# Nanobody design against glycine cleavage system H protein

Target, glycine cleavage system H protein from an Actinomycetota bacterium: MIKYTETYEYIIVDGNVGTVGISGEASDKLGEIYLVELPEIGKSFAKGQEAAVIESVKSAADVYCPVGGNVIEINSALETKPELVSNSPLEDGWLFKIEIADTSELAELMDREEFKKHLNEES

Starting nanobody, numbered sequentially along the chain rather than by an antibody scheme: QVQLQESGGGLVQPGGSLRLSCAASGRTSSIIATSWFRQAPGKEREFVAVASWRSGRTFYADSVQGRFTVSRDDAKNTVYLQMNSLKPEDTAVYYCAIIPSTGRGFSDQYWGQGTQVTVSS

Structure prediction before any mutation:
């Protein structure tokens, strides 16, 4: 199951584990990404809390945690290959994984079709 | 709202050094990063360097890595590009740009007017 936020994050959910990244539409807006600041493993975030930062040669973005959770894994490849966020946003370019604290918060997020509508309204 | 003025360009011999300045005026609070781009005649504008003031990290194009350094003087709202070991290939108009904080999640750059750098014997 995949869900999207109003700020262009995605979460791929398997049980109570969520894999967080930014959508392909978000990575297209950023351009050449040179820096990804990932959260510390073991740190907890509330829904909508700033968990990571992405900086590109022309833009910068905060990454908000899609739902509340505790960080259990980070994508350490991004320390040396931040371009994976652009080149493979849904595959190799994931940012971090959380253990979801309250799965009922997922119902507040958008599915793919709602997210596409959101993108059109934001333009 | 933000005005950028580059200076410090000029003519220099190969192997020489120049220090470019980028003075910012207007509303300069909450600048996330400063970048430098250059454009040689008949070529597209290309990335040179960026410094994040939020994280303290820098990133350089491969062609300038180890030769160029970005720094900042907060008191003067001025950013510098120190260019060492200059080569004829570095000849271009150099532009500074800033990435301001917008509070919306994405920030786009503002550009300066450019300063000419010519490396020739």
């Amino acid at each position: 199951m995949i869900k999207y936020t109003e700020t262009y994050e995605y979460i791929i959910v398997d049980g109570n584990v969520g894999t967080v990244g930014i959508s392909g539409e978000a990575s297209d807006k950023l351009g050449e990404i040179y820096l990804v600041e990932l959260p510390e493993i073991g740190k907890s975030f509330a829904k909508g809390q700033e968990a990571a930062v992405i900086e590109s040669v022309k833009s910068a973005a905060d990454v908000y945690c899609p739902v509340g959770g505790n960080v259990i894994e980070i994508n350490s490849a991004l320390e040396t290959k931040p371009e994976l966020v652009s080149n493979s946003p849904l595959e190799d370019g994931w940012l971090f994984k959380i253990e979801i604290a309250d799965t009922s918060e997922l119902a507040e997020l958008m599915d793919r079709e709602e997210f596409k509508k959101h993108l059109n309204e934001e333009s | 709202q933000v005005q950028l003025q580059e200076s410090g360009g000029g003519l220099v011999q190969p192997g020489g050094s120049l220090r470019l300045s980028c003075a910012a005026s207007g509303r300069t609070s909450s600048i996330i990063a400063t970048s430098w781009f250059r454009q040689a005649p008949g070529k597209e504008r290309e990335f040179v360097a960026v410094a994040s003031w939020r994280s303290g990290r820098t990133f350089y194009a491969d062609s300038v890595q180890g030769r160029f350094t970005v720094s900042r003087d907060d008191a003067k709202n001025t950013v510098y590009l120190q260019m060492n070991s200059l080569k004829p290939e570095d000849t271009a108009v150099y532009y500074c740009a800033i990435i301001p904080s917008t509070g919306r999640g994405f920030s786009d750059q503002y550009w300066g007017q450019g300063t000419q750098v010519t490396v020739s014997s």

All complexes described here are computer models, so every binding outcome is a prediction rather than a measurement.

Variant 1. G105→Y, in the binder's CDR3, gives a predicted gain and becomes the current lead. The glycine only grazes target A60 and A61, whereas the tyrosine lies against target Y8, I22, A26 and A61. Binder S55 also picks up a hydrogen bond to target E55. Burying a ring in this largely nonpolar patch probably outweighs what is given up: the hydrogen bonds from binder S107 and Q109 to target S59 and V57, and the contact of binder F106 with target A61.

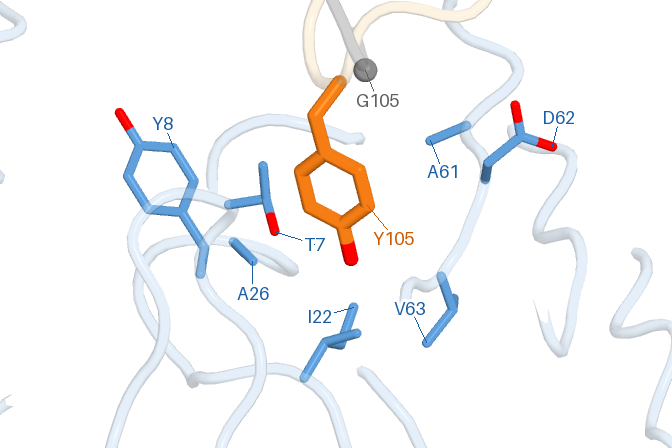
G105→Y near target Y8, I22, A26 and A61, with the old side chain in gray, the new one in orange and target residues in blue. Throughout, dashed lines are the polar contacts of just the one model drawn; the text goes by what most predictions agree on, which may be fewer bonds.

Variant 2. I32→L/S35→V/F106→W produces a large predicted loss. In the current lead, CDR1 residues I32 and S35 meet target A60 and, faintly, V57, while CDR3 residue F106 rests against target Y8 and K29. The variant cannot be placed reliably on the target, so the responsible mutation is unknown.

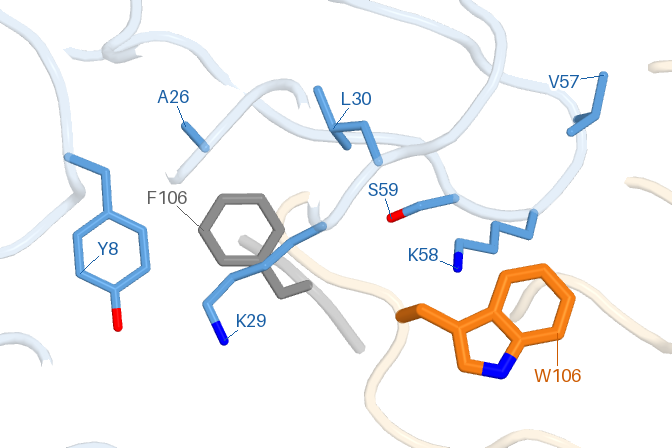
F106→W, overlaid on the earlier design's pose, near target Y8, A26, K29 and L30.

Variant 3. With Y105→G/D108→E/Q109→E, all in CDR3, the result is a predicted loss. Glycine gives up the ring's contacts with target Y8, I22 and A26. Binder position 108 has no lasting target contact either way, and E109 stays against target K58 but lacks the glutamine's hydrogen bond to its backbone. Binder S107 gains hydrogen bonds to target S59 and A60, while binder S55 loses its bond to target E55. Given variant 1, the missing ring is the likeliest cause.

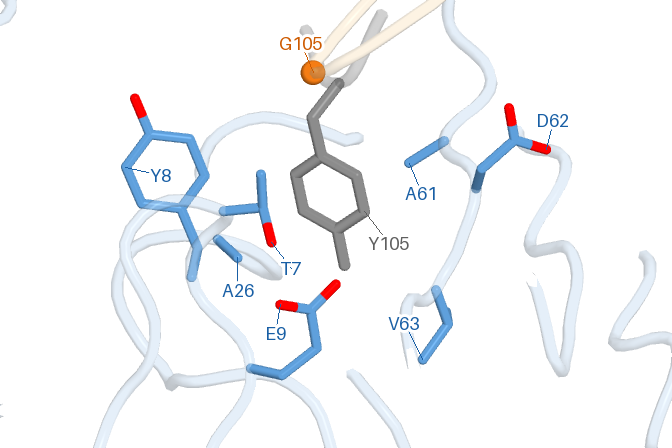
Y105→G near target Y8, A26 and A61.

Variant 4. Y105→V on its own brings a predicted loss. Valine touches target T7 and Y8 but no longer engages I22, A26 or A61. Being hydrophobic is apparently not enough here, and the patch seems to need a side chain with more reach.

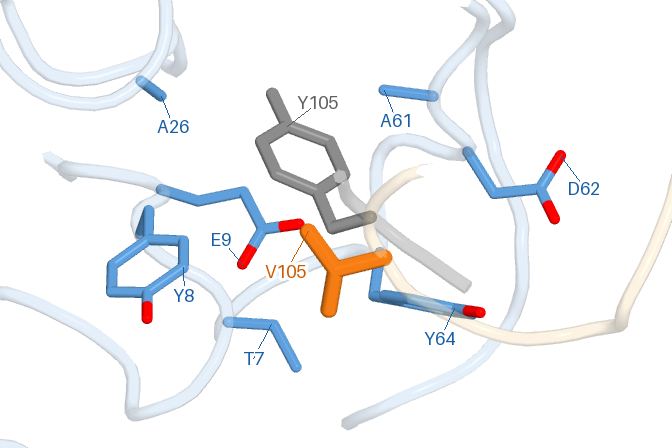
Y105→V near target T7, Y8, A26 and A61.

Variant 5. For V50→N/S55→Y/I99→N, the models show a large predicted loss and no dependable binding geometry. In the current lead, CDR2 residues V50 and S55 respectively contact target Y34 and hydrogen-bond to target E55, and CDR3 residue I99 lies against target K58 and S59. Making nonpolar contacts polar could hurt, as could enlarging the serine, but the effects cannot be separated.

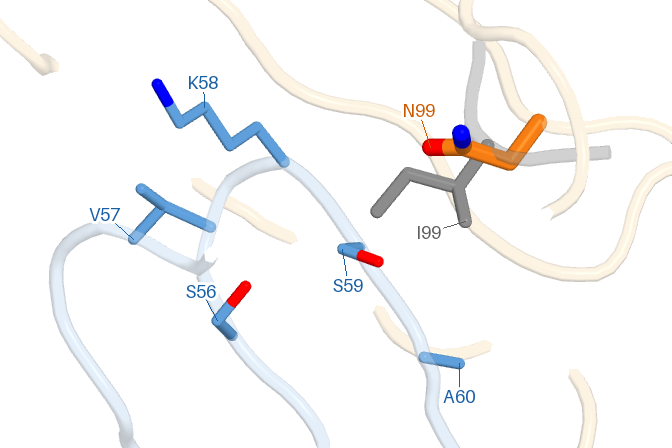
I99→N, superimposed on the earlier design's pose, near target K58, S59 and A60.

Variant 6. F59→P/P100→E/S101→L yields a predicted gain, and all three mutations pass into the current lead. In CDR2, proline keeps the phenylalanine's contact with target Y34 but not those with E32 and V57. In CDR3, positions 100 and 101 previously had no stable partner. Now E100 brushes target A60, and L101 lies along target A60, A61 and D62. Binder T102 forms backbone-to-backbone hydrogen bonds with target A60 and D62, and binder R104 makes a salt bridge to target E122. Closer pairing of CDR3 with this target strand is a plausible explanation, though no single mutation can take the credit.

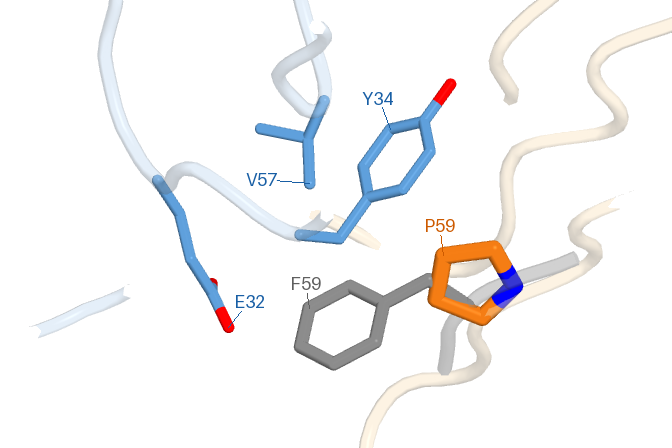
F59→P near target E32, Y34 and V57.

Variant 7. G103→N leaves predicted binding essentially unchanged and is not kept. This CDR3 glycine skims target T7 and Y64. Asparagine settles against Y64, and binder T102 adds a hydrogen bond to the backbone of target A60, but the extra contacts bring no evident benefit.

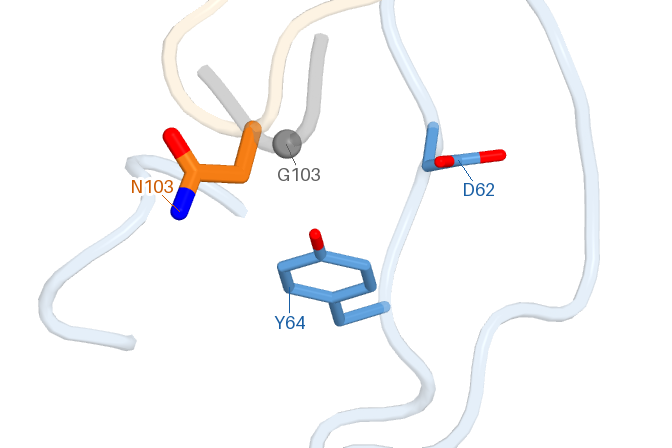
G103→N near target D62 and Y64.

Variant 8. F106→Y is about neutral in the predictions, so the current lead stands. The phenylalanine now only lightly touches target K29 and S59. Tyrosine sits more firmly against K29, while the salt bridge from binder R104 to target E122 disappears. The two changes may offset each other, or both may matter little.

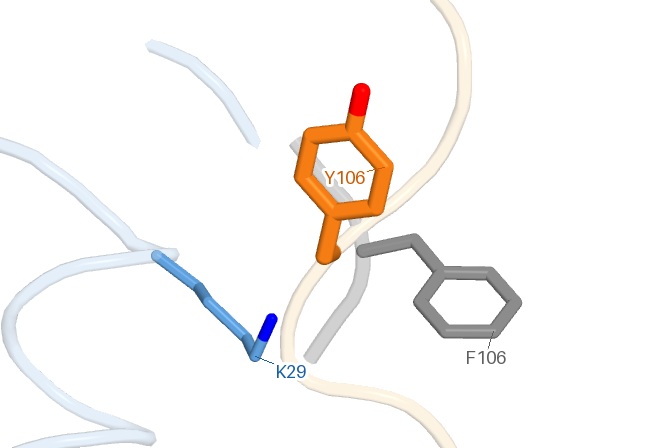
F106→Y beside target K29.

Variant 9. A large predicted loss follows from S55→Y/G103→Y/S107→P, which has no convincing modeled complex. In the current lead, binder S55 hydrogen-bonds to target E55, G103 skims target T7 and Y64, and S107 grazes target S59. S55→Y is shared with variant 5, which makes it a suspect, although proline could also distort CDR3.

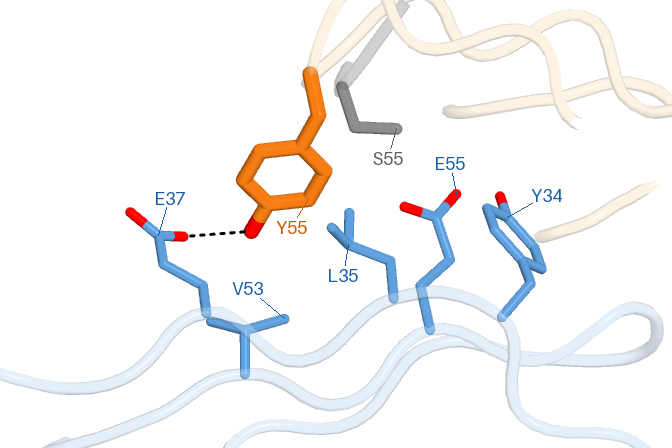
S55→Y near target L35, E37, V53 and E55.

Variant 10. I99→V/F106→Y/Q109→E, all in CDR3, delivers a predicted gain and takes over as the current lead. The shorter V99 keeps contact with target K58 and S59 but withdraws from A60. Y106 leans on target K29, and E109 touches target K58 more lightly than glutamine did. Binder E100 gains a backbone-to-backbone hydrogen bond with target A60 and binder I32 reaches target E55, while the R104 salt bridge is lost. Since F106→Y alone was neutral, the other mutations or the combination probably matter. Valine may leave room for tighter backbone pairing, but that is not tested alone.

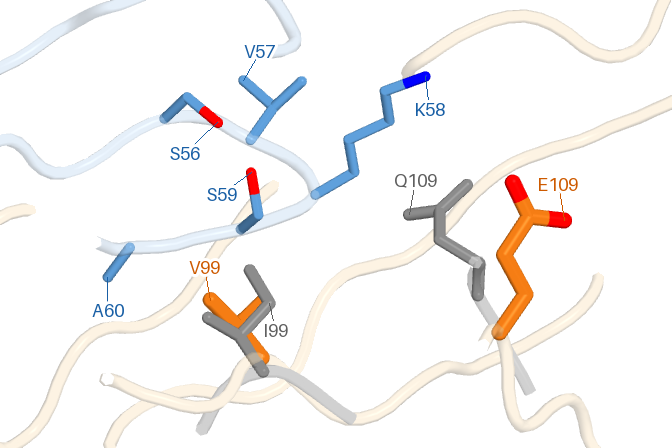
I99→V and Q109→E near target V57, K58, S59 and A60.

Variant 11. L101→G/T102→S/Y105→G causes a large predicted loss. In the current lead, Y105 nestles among target Y8, E9, I22, A26, L30, A61 and V63, and hydrogen-bonds to target E9 and, through its backbone, S59. Glycine retains only a faint touch on target A60. Binder positions 101 and 102 come away from the target's A60–D62 strand, and the backbone bond from binder E100 goes too. Binder Y106 gains contact with target L30, evidently too little to replace both the ring and the strand pairing.

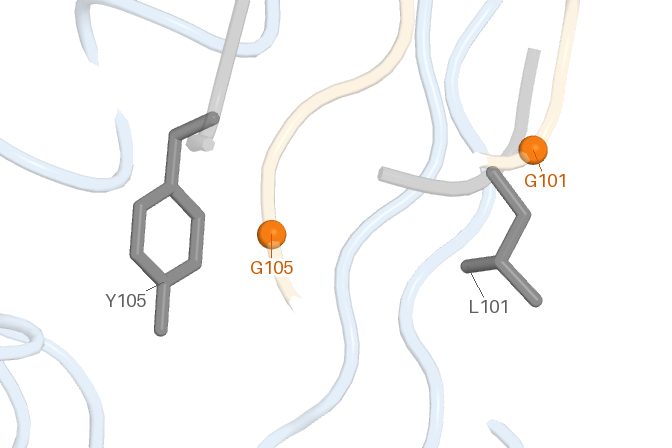
Y105→G and L101→G, with the old binder laid onto the new pose and no target residue near enough to draw.

Variant 12. The single CDR2 mutation P59→D results in a predicted loss. Aspartate still contacts target Y34, and binder V99 gains contact with target A60, but the new carboxylate sits close to target E32. Repulsion between the negative charges is the likely cost, one that neither proline nor phenylalanine incurs.

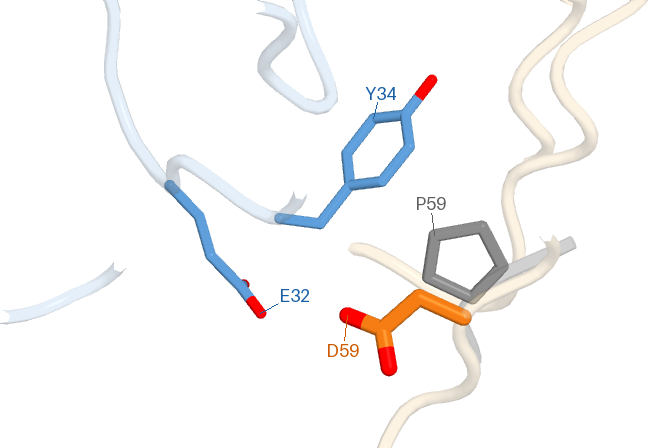
P59→D near target E32 and Y34.

Variant 13. S55→G/T102→G/Y105→G comes out as a large predicted loss, without a trustworthy placement on the target. It removes the binder hydroxyl that bonds to target E55 and the ring that fills the patch around target Y8. Glycine at 102 could still make the threonine's backbone bonds to target A60 and D62, but may leave the loop too flexible. The individual contributions are unresolved.

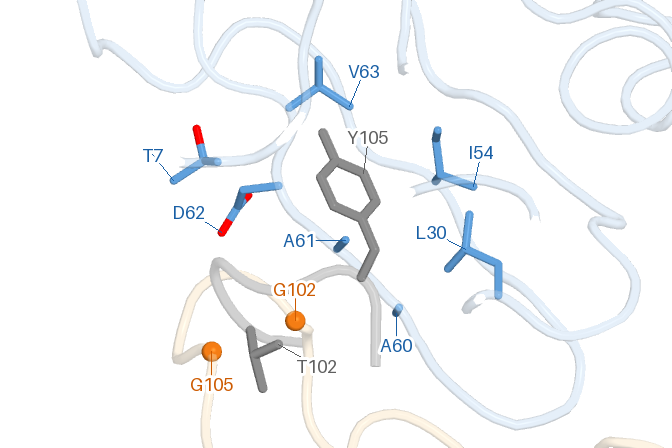
Y105→G and T102→G, overlaid on the earlier design's pose, near target L30, A60, A61 and D62.

Variant 14. Combining S55→E/R57→L/G103→H leads to a large predicted loss. Binder position 55 trades its hydrogen bond to target E55 for a negative charge close to target E37. At binder position 57, leucine contacts target L35 where arginine lay against Y34. H103 gains side-chain contact and a backbone hydrogen bond with target Y64, and binder T102 adds a bond to the backbone of target A60. Adding an acid and removing a base beside an acidic surface probably outweighs these additions.

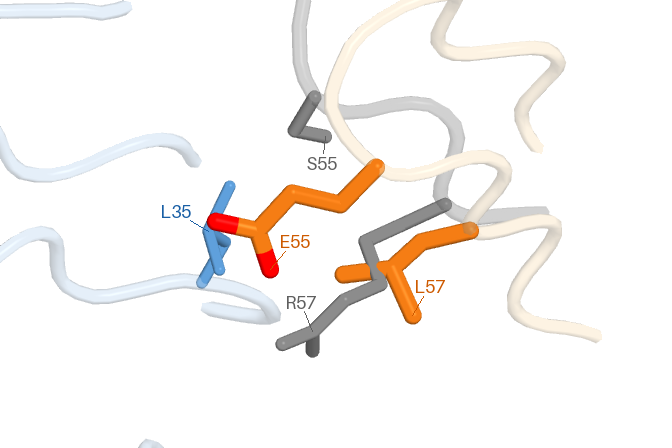
S55→E and R57→L near target L35, with the old binder laid onto the new pose.

Variant 15. R54→Y/S55→T/Y105→F also registers a large predicted loss, and its binding mode is too uncertain to read. In the current lead, CDR2 residue R54 forms salt bridges with target E37 and E55 and rests against V53. Tyrosine cannot supply that charge, threonine adds a branch to the serine that bonds to target E55, and F105 lacks the hydroxyl to bond to target E9. Any of these could contribute.

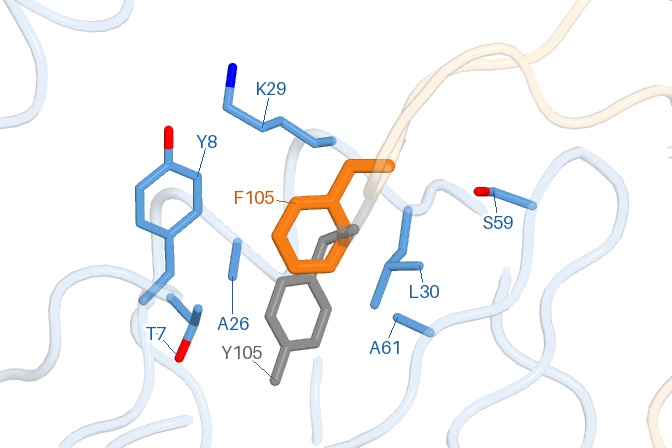
Y105→F near target Y8, A26, L30 and A61.

Variant 16. The outcome of I32→D/G103→V/R104→G is a large predicted loss. Binder D32 still touches target A60, but puts a negative charge beside target E55, where isoleucine made an uncharged contact. Binder positions 103 and 104 touch the target only faintly before and after. Binder R57 loses contact with target Y34, and binder T102 loses its backbone bond to target D62. Charge repulsion and a disturbed CDR3 are both plausible causes.

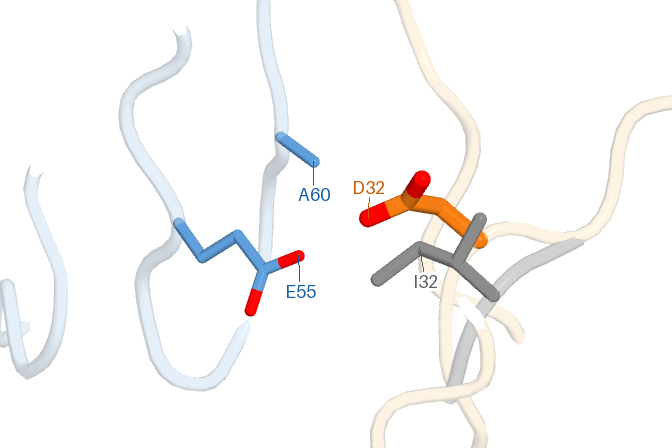
I32→D near target E55 and A60.

Variant 17. V99→R alone incurs a large predicted loss, with no reliable model of the complex. The valine lies against target K58 and S59. Arginine is probably too long for this spot, and would bring a positive charge toward the lysine.

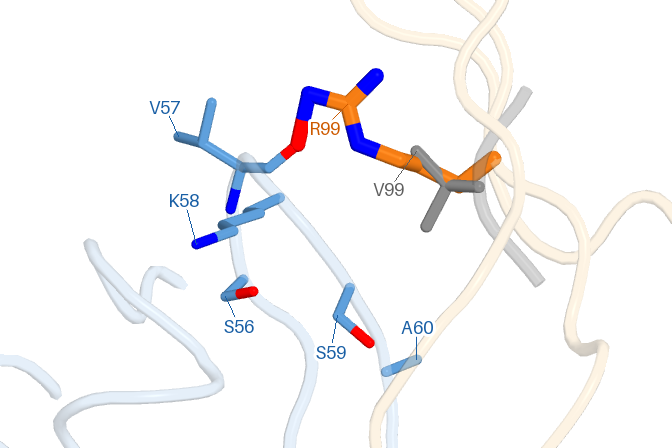
V99→R near target V57, K58, S59 and A60.

The best design overall is variant 10, a large predicted gain over the start with a confidently modeled interface. It carries F59→P/I99→V/P100→E/S101→L/G105→Y/F106→Y/Q109→E.

Final sequence: QVQLQESGGGLVQPGGSLRLSCAASGRTSSIIATSWFRQAPGKEREFVAVASWRSGRTPYADSVQGRFTVSRDDAKNTVYLQMNSLKPEDTAVYYCAIVELTGRYYSDEYWGQGTQVTVSS

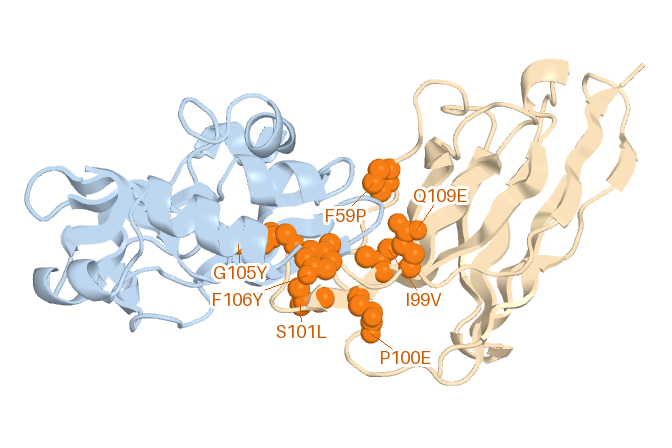
The whole final complex, with the target in pale blue, the binder in pale orange and side chains that differ from the start as orange spheres.

The predictions favor a binder whose CDR3 places a large aromatic side chain in the patch around target Y8, I22, A26 and A61. Tyrosine at 105 has the clearest support, beating both glycine and valine. They also favor backbone pairing of binder 100 and 102 with the target's A60–D62 strand, with leucine at 101 alongside and a compact nonpolar residue at 99 against target K58 and S59. Binder 103 and 106 seem less demanding, accepting asparagine and tyrosine respectively with little change.

Around target E37 and E55, the favored designs keep binder R54 for salt bridges, S52 and S55 for hydrogen bonds, and nonpolar I32. Binder V50, R57 and P59 cover target Y34, while framework F47 and CDR1 S35 meet target V57. These preferences are less certain, as most were tested only in combination or not at all. The models argue against acidic residues at binder 32, 55 and 59, which face target glutamates, against arginine at 99, and against small residues at 105.